The target is an HTH araC/xylS-type domain-containing protein from Mesorhizobium.

Target sequence: MERLFAAHVHMPPVRHYLRIGVAHAKRLIEGTSMPIIDIAMACGFLSPSHFAKCFRTFNGLSPQQCRATTPAWI

Starting binder: MLDALVKLGRRVAEGRAGYNAIIAFAEIIEALESNERFESLSEADKKNAARKIRSYMNSALKRLEKQDGDSAENRRKMERIEIIIELADRILA

Predicted complex (target, then binder):
């Protein structure tokens, strides 16, 4: 199997990996006041801008909007 | 990655993380075994972070026991924190 064949097969696995990371991030946004950049790093994202794009893709709003509309839970 | 995880552990120790955040924390650490970025980090750095997280989780257990160790909510938090300790110990092994 080539590395490029893995890229074709990886489109669903890469998307699944990103969805899991974003789901974790959403729970951290809802459950802490941790800065968004730190949440992105904890969830394995390399850059805040890529994180924000992925988060919007899967949740329909930005991480900042999510925080603004979610009550703090502690 | 490691610094952010240690910061999250500190928030748990300080009572600044809700139950859902503690669940996510445990799941993130569990997934590290198959995470390429984590695998590429030095063993010394990984073990140092695991020691710090474990120390914070022990502090969190002490705080929760003092506050209300018998409440169902605090018991659920403590159970998840104990899982995080167990996962950190696997990294330290």
């Amino acid at each position: 199997m080539e590395r490029l064949f893995a890229a074709h097969v990886h489109m669903p696995p890469v998307r699944h990996y990103l969805r899991i990371g974003v789901a974790h991030a959403k729970r951290l946004i809802e459950g802490t006041s941790m800065p968004i950049i730190d949440i992105a790093m904890a969830c394995g994202f390399l850059s805040p801008s890529h994180f924000a794009k992925c988060f919007r893709t899967f949740n329909g709003l930005s991480p900042q909007q999510c925080r603004a509309t979610t009550p703090a839970w502690i | 990655m490691l610094d952010a995880l240690v910061k999250l552990g500190r928030r748990v120790a300080e009572g600044r993380a809700g139950y859902n955040a503690i669940i996510a924390f445990a799941e993130i650490i569990e997934a590290l075994e198959s995470n390429e970025r984590f695998e590429s980090l030095s063993e010394a750095d990984k073990k140092n972070a695991a020691r710090k997280i474990r120390s914070y989780m022990n502090s969190a257990l002490k705080r929760l026991e003092k506050q209300d160790g018998d409440s169902a909510e605090n018991r659920r938090k403590m159970e998840r924190i104990e899982i995080i300790i167990e996962l950190a110990d696997r990294i330290l092994a």

All structures and binding effects here come from computation, and none has been measured.

## Step 1: A4S, K7R and G15A

In the binder's first helix, A4 rests against target D38, M41 and A42, and K7 forms a salt bridge with D38. Loop residue G15 grazes target I74. For A4S, K7R and G15A together, the predicted binding verdict is strongly unfavorable.

No reliable bound arrangement emerges, so the blame cannot be assigned. The starting design remains the incumbent, the best so far.

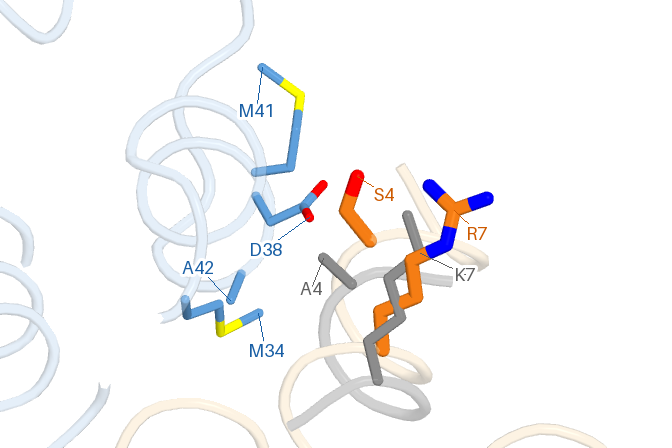
A4S and K7R overlaid on the earlier pose near target D38, M41 and A42, with old side chains gray, new ones orange and target residues blue. In every panel, a dashed line is a polar contact in that particular model; a bond that most other predictions lack is treated as absent in the text.

## Step 2: A17S

Binder A17, in the loop after the first helix, brushes target G31, T32 and I74. The modeled complex suggests that A17S greatly loosens binding relative to the incumbent.

Serine still skims G31 and T32, but neighboring binder G18 loses its backbone hydrogen bond to G31. The added hydroxyl may unsettle the loop.

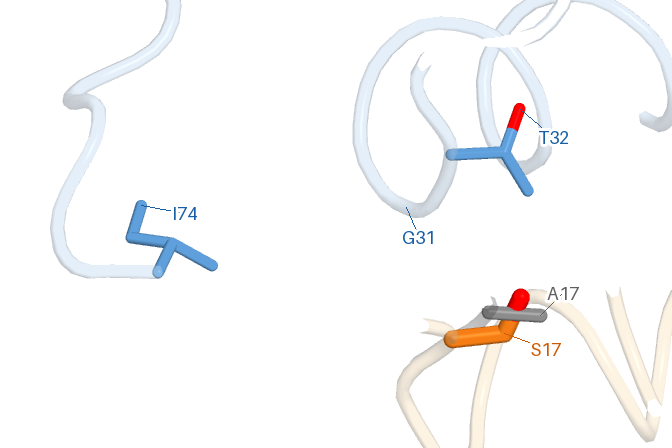
A17S beside target G31, T32 and I74.

## Step 3: R37K

Binder loop residue R37 hydrogen-bonds to the backbone of target G44 and lies against L46. The R37K variant's predicted engagement with the target remains about steady.

Lysine, also long and positive, makes both contacts, which probably explains the tie. The incumbent stays.

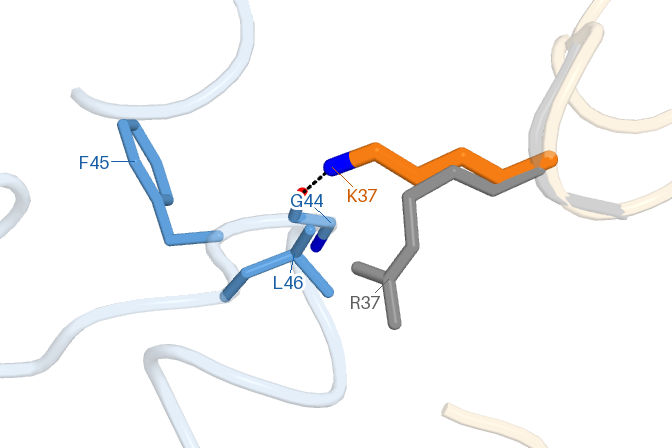
R37K near target G44, F45 and L46.

## Step 4: G18F, E27T and R37Q

Binder G18 and R37 hydrogen-bond to the target backbone at G31 and G44, respectively. In the second helix, binder E27 packs against and hydrogen-bonds to target H24, and forms a salt bridge with target R27. With G18F, E27T and R37Q, predicted binding is sharply diminished.

The variant has no dependable pose. Threonine cannot make the salt bridge, but any of the three mutations could be responsible.

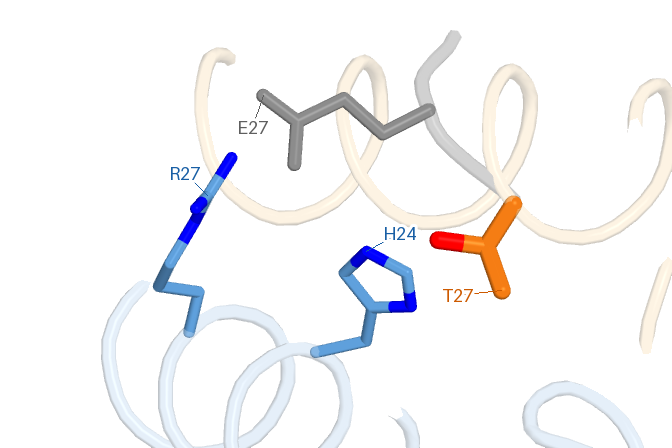
E27T overlaid on the earlier pose beside target H24 and R27.

## Step 5: A17M

A17M puts a long, nonpolar side chain where the binder's alanine lightly touches target G31, T32 and I74. The result is predicted to be a much looser binder than the incumbent.

Methionine settles against T32, a contact that does not explain the drop. Perhaps the loop needs a compact residue here.

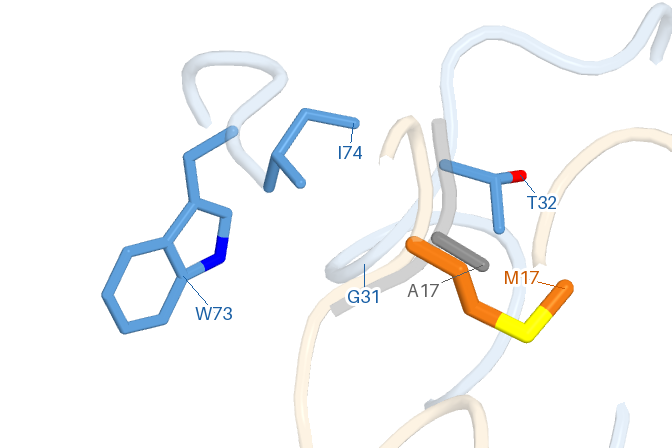
A17M with target G31, T32, W73 and I74.

## Step 6: A4K, R11W and A17S

Binder A4 sits against target D38, M41 and A42, and A17 grazes G31 and T32. R11, in the binder's first helix, hydrogen-bonds to target S33 and leans on M34. Predicted binding after A4K, R11W and A17S is far weaker.

No trustworthy complex forms. A17S was damaging alone, so this says little about the other two.

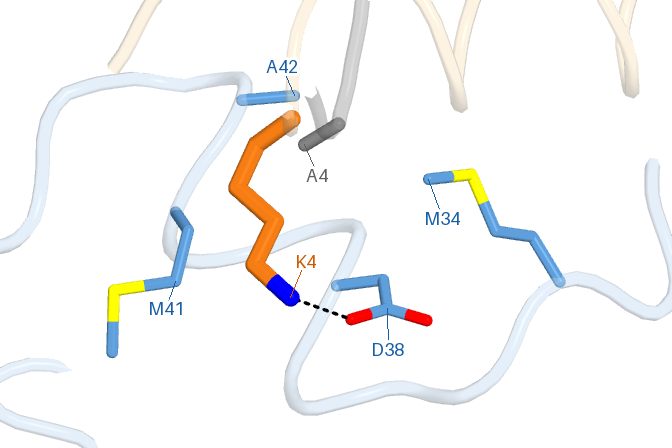
A4K among target M34, D38, M41 and A42.

## Step 7: R11E

R11E reverses the charge of the binder residue that touches target S33 and M34. The computed binding verdict is neutral.

Glutamate loses the S33 hydrogen bond but still packs against M34, suggesting that neither that bond nor the positive charge is essential. The incumbent keeps its place.

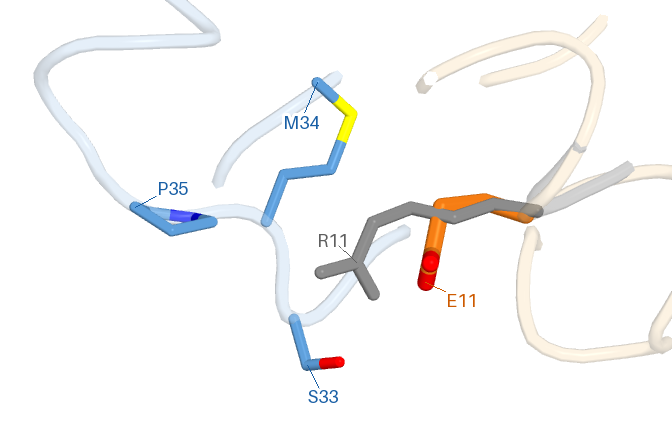
R11E beside target S33, M34 and P35.

## Step 8: R16L, E27Q and I28M

Binder loop residue R16 skims target G31, T32, S33 and I74. Binder E27 and I28 both contact target H24, and E27 also pairs with target R27. Modeling suggests that R16L, E27Q and I28M together loosen binding severely.

The bound position is uncertain. Glutamine keeps glutamate's shape without its charge, so a lost salt bridge is one possible cause, though untested alone.

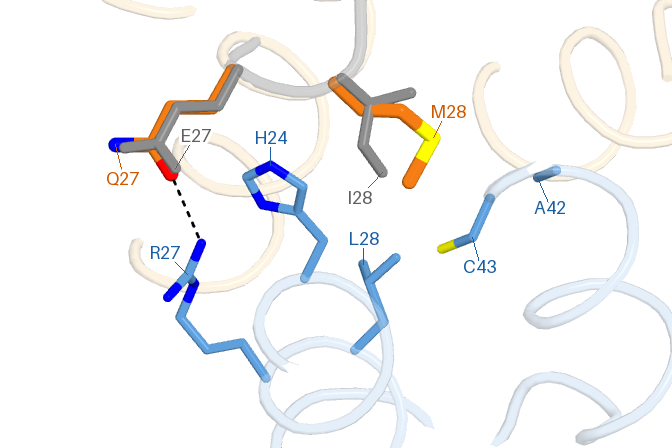
I28M and E27Q near target H24, R27 and L28.

## Step 9: L5M, E27S and R37M

L5, in the binder's first helix, touches target A42. Binder E27 engages target H24 and R27, while binder R37 reaches G44 and L46. With L5M, E27S and R37M, predicted engagement with the target fades dramatically.

M5 only grazes A42. S27 still touches H24, but without the hydrogen bond or the R27 salt bridge. M37 trades its predecessor's contacts for packing on target Y17, and binder M1 meets G44. The new nonpolar contacts apparently cannot offset the losses.

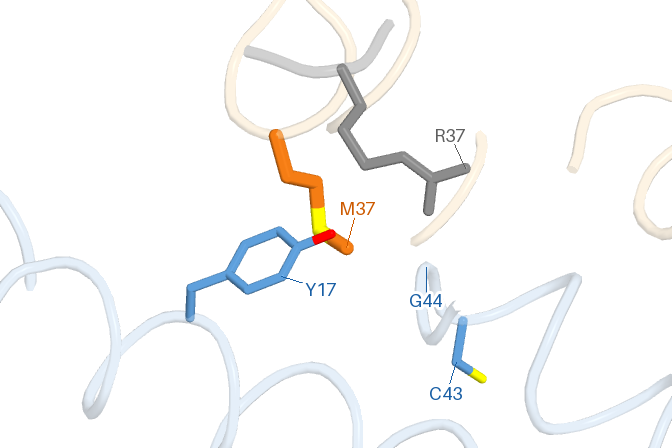
R37M near target Y17, C43 and G44, with the old binder overlaid on the new pose.

## Step 10: A17R

A17R brings a long, charged side chain to the binder position that brushes target G31, T32 and I74. Modeled binding is greatly diminished by it.

No credible pose is found. Polar, nonpolar and charged replacements have all fared badly, and all are larger than alanine, so room may be the constraint.

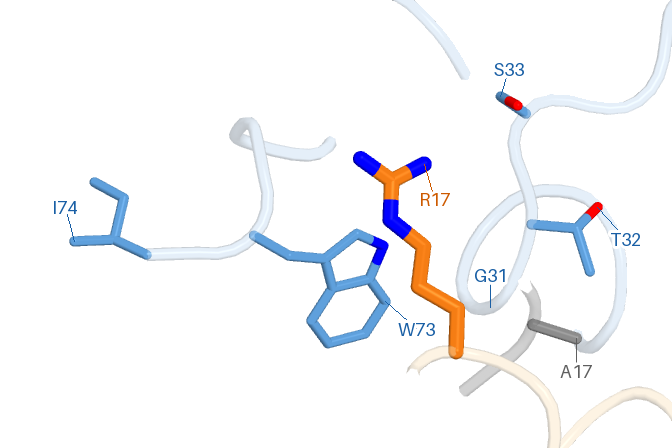
A17R with target G31, T32, S33, W73 and I74.

## Step 11: R16E

R16E flips the charge of the binder residue that grazes target G31 through S33 and I74. The result is predicted to bind about as tightly as the incumbent.

Glutamate rests against target W73. Position 16 seems more forgiving than its neighbor, but a tie leaves the incumbent in place.

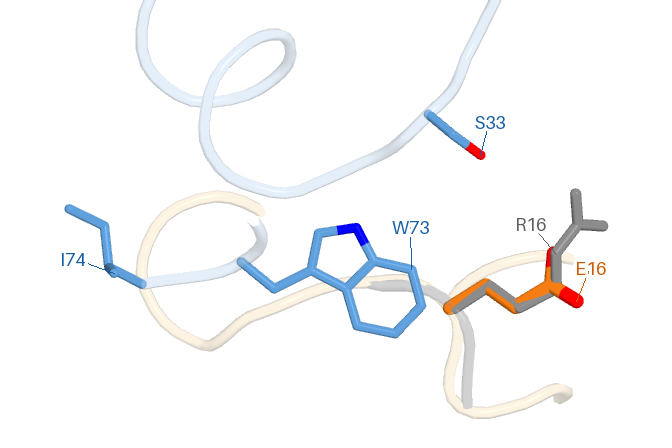
R16E near target S33, W73 and I74.

## Step 12: M1K, R16M and I28L

Binder M1 lightly touches target M41, A42 and G44, binder R16 skims the loop around T32, and binder I28 lies against H24. After M1K, R16M and I28L, computed binding is much weaker.

There is no reliable pose to inspect. Both variants that replace I28 have fared poorly, which hints that its branched shape matters, but each carries other mutations.

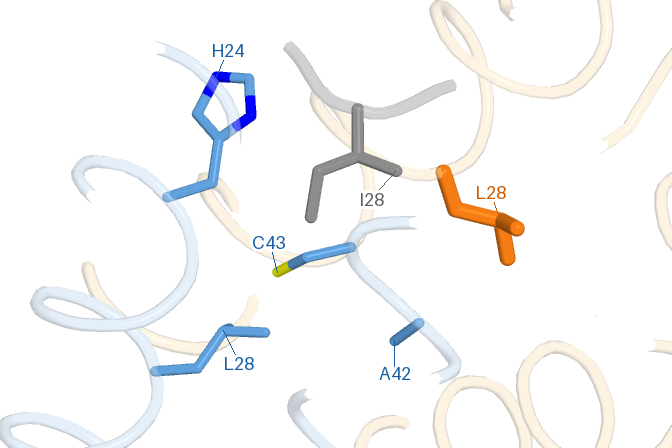
I28L overlaid on the earlier pose near target H24, L28, A42 and C43.

## Step 13: A4V, K7R and I23Q

Binder A4 contacts target D38, M41 and A42, and binder K7 pairs with D38. I23, in the binder's second helix, grazes target R27. For A4V, K7R and I23Q, the predicted verdict is neutral.

Valine keeps alanine's contacts, arginine preserves the salt bridge, and glutamine still grazes R27. Binder N20 gains contact with R27, while binder N35 loses its hydrogen bond to target Y17. K7R's tolerability here casts suspicion on A4S or G15A in step 1. The incumbent stays.

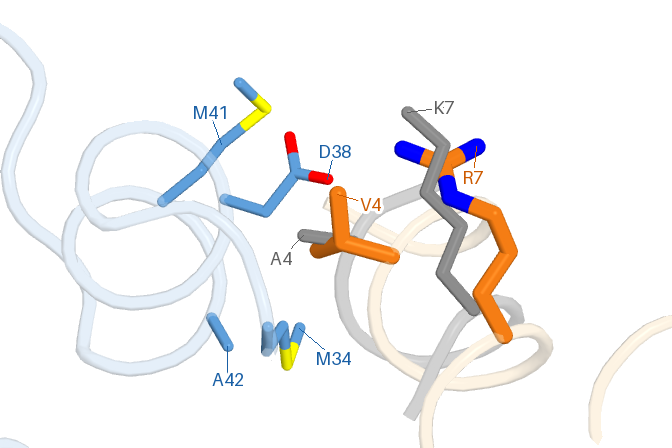
A4V and K7R beside target M34, D38, M41 and A42.

## Step 14: A4L

A4L places a larger nonpolar group where the binder meets target D38, M41 and A42. The modeled complex suggests that it loosens binding drastically.

Leucine touches the same three residues, but binder L5 loses target A42 and binder L8 loses M34. The N20 gain and N35 loss recur, so they hardly explain the difference from step 13. More likely, leucine props the first helix away from the target where valine still fits.

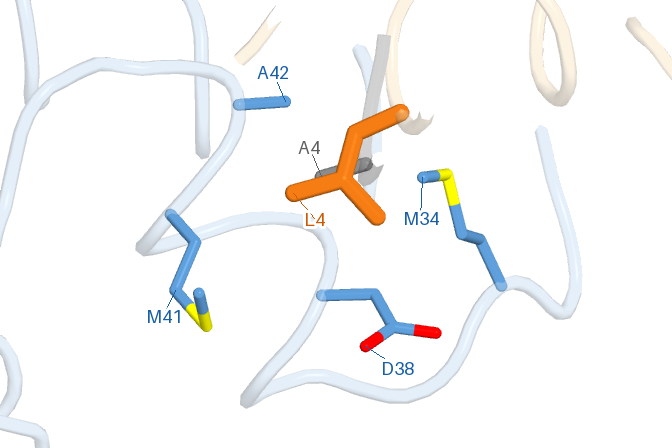
A4L against target D38, M41 and A42, with M34 nearby.

## Step 15: G18N

Binder G18 shares a backbone hydrogen bond with target G31. The G18N variant's predicted engagement with the target intensifies.

Asparagine keeps that bond and adds packing against G31, although binder A24 loses contact with target L28. Asparagine often accommodates the backbone turns glycine adopts, so it may preserve the loop while covering more surface. This variant becomes the incumbent.

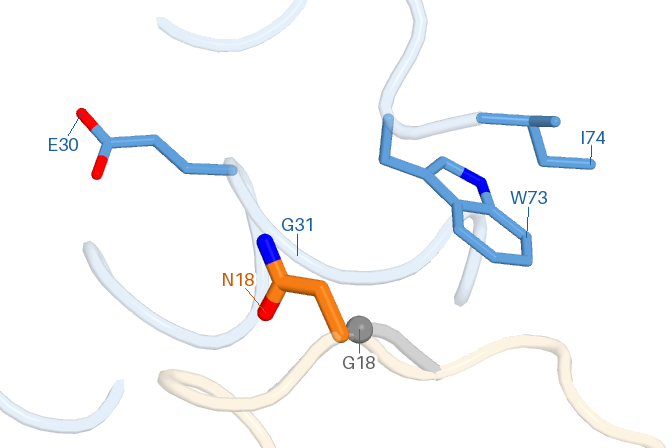
G18N near target E30, G31, W73 and I74.

## Step 16: R11Y, F38P and E39H

Binder R11 hydrogen-bonds to target S33 and leans on M34, while binder loop residues F38 and E39 have no consistent target contact. With R11Y, F38P and E39H, predicted binding is enhanced over the G18N incumbent.

Tyrosine packs against both S33 and M34, and binder A24 regains target L28. P38 and H39 still make no lasting contact, but adjacent binder R37 gives up G44 and L46 and now hydrogen-bonds to the backbone of target C43. An aromatic ring plausibly suits methionine, yet the loop changes could contribute too. All three mutations carry forward.

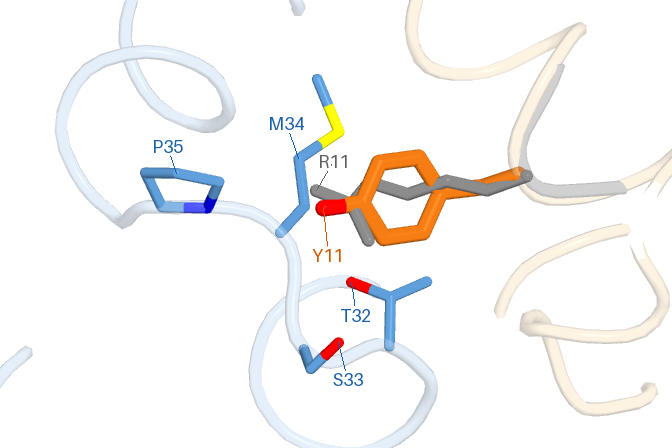
R11Y beside target T32, S33, M34 and P35.

## What the predictions favor

The best design overall combines G18N with R11Y, F38P and E39H, and has a confidently modeled interface.

Final binder: MLDALVKLGRYVAEGRANYNAIIAFAEIIEALESNERPHSLSEADKKNAARKIRSYMNSALKRLEKQDGDSAENRRKMERIEIIIELADRILA

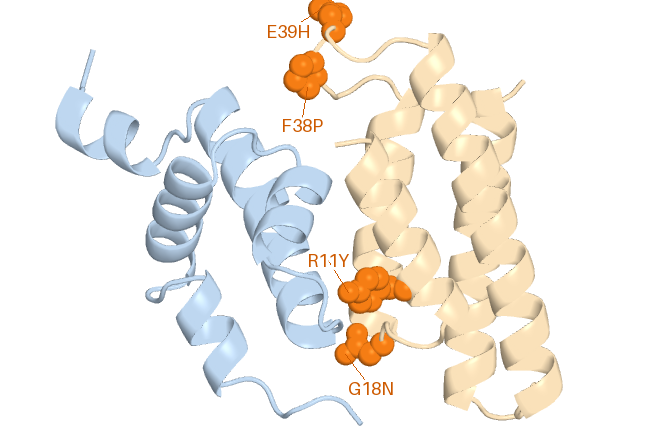
The whole final complex, with the target pale blue, the binder pale orange and side chains that differ from the start as orange spheres.

On the binder's first helix, the predictions favor a small residue at 4 against target M41 and A42: alanine or perhaps valine, but not leucine. L5 and L8 supply nonpolar packing on target A42, L28 and M34. Lysine or arginine at 7 pairs with target D38. Position 11 lies on M34 and needs no positive charge, with tyrosine in the best design.

In the following binder loop, they favor alanine at 17 and asparagine at 18, preserving the backbone hydrogen bond to target G31. Avoid enlarging residue 17.

On the second helix, binder A21 meets target G31, and binder A24 fits against target H24, R27 and L28. Keeping binder E27 for target H24 and R27, and binder I28 for H24, looks prudent, although neither was changed alone. Beyond that helix, arginine or lysine at binder position 37 can offer a hydrogen bond to the target's backbone.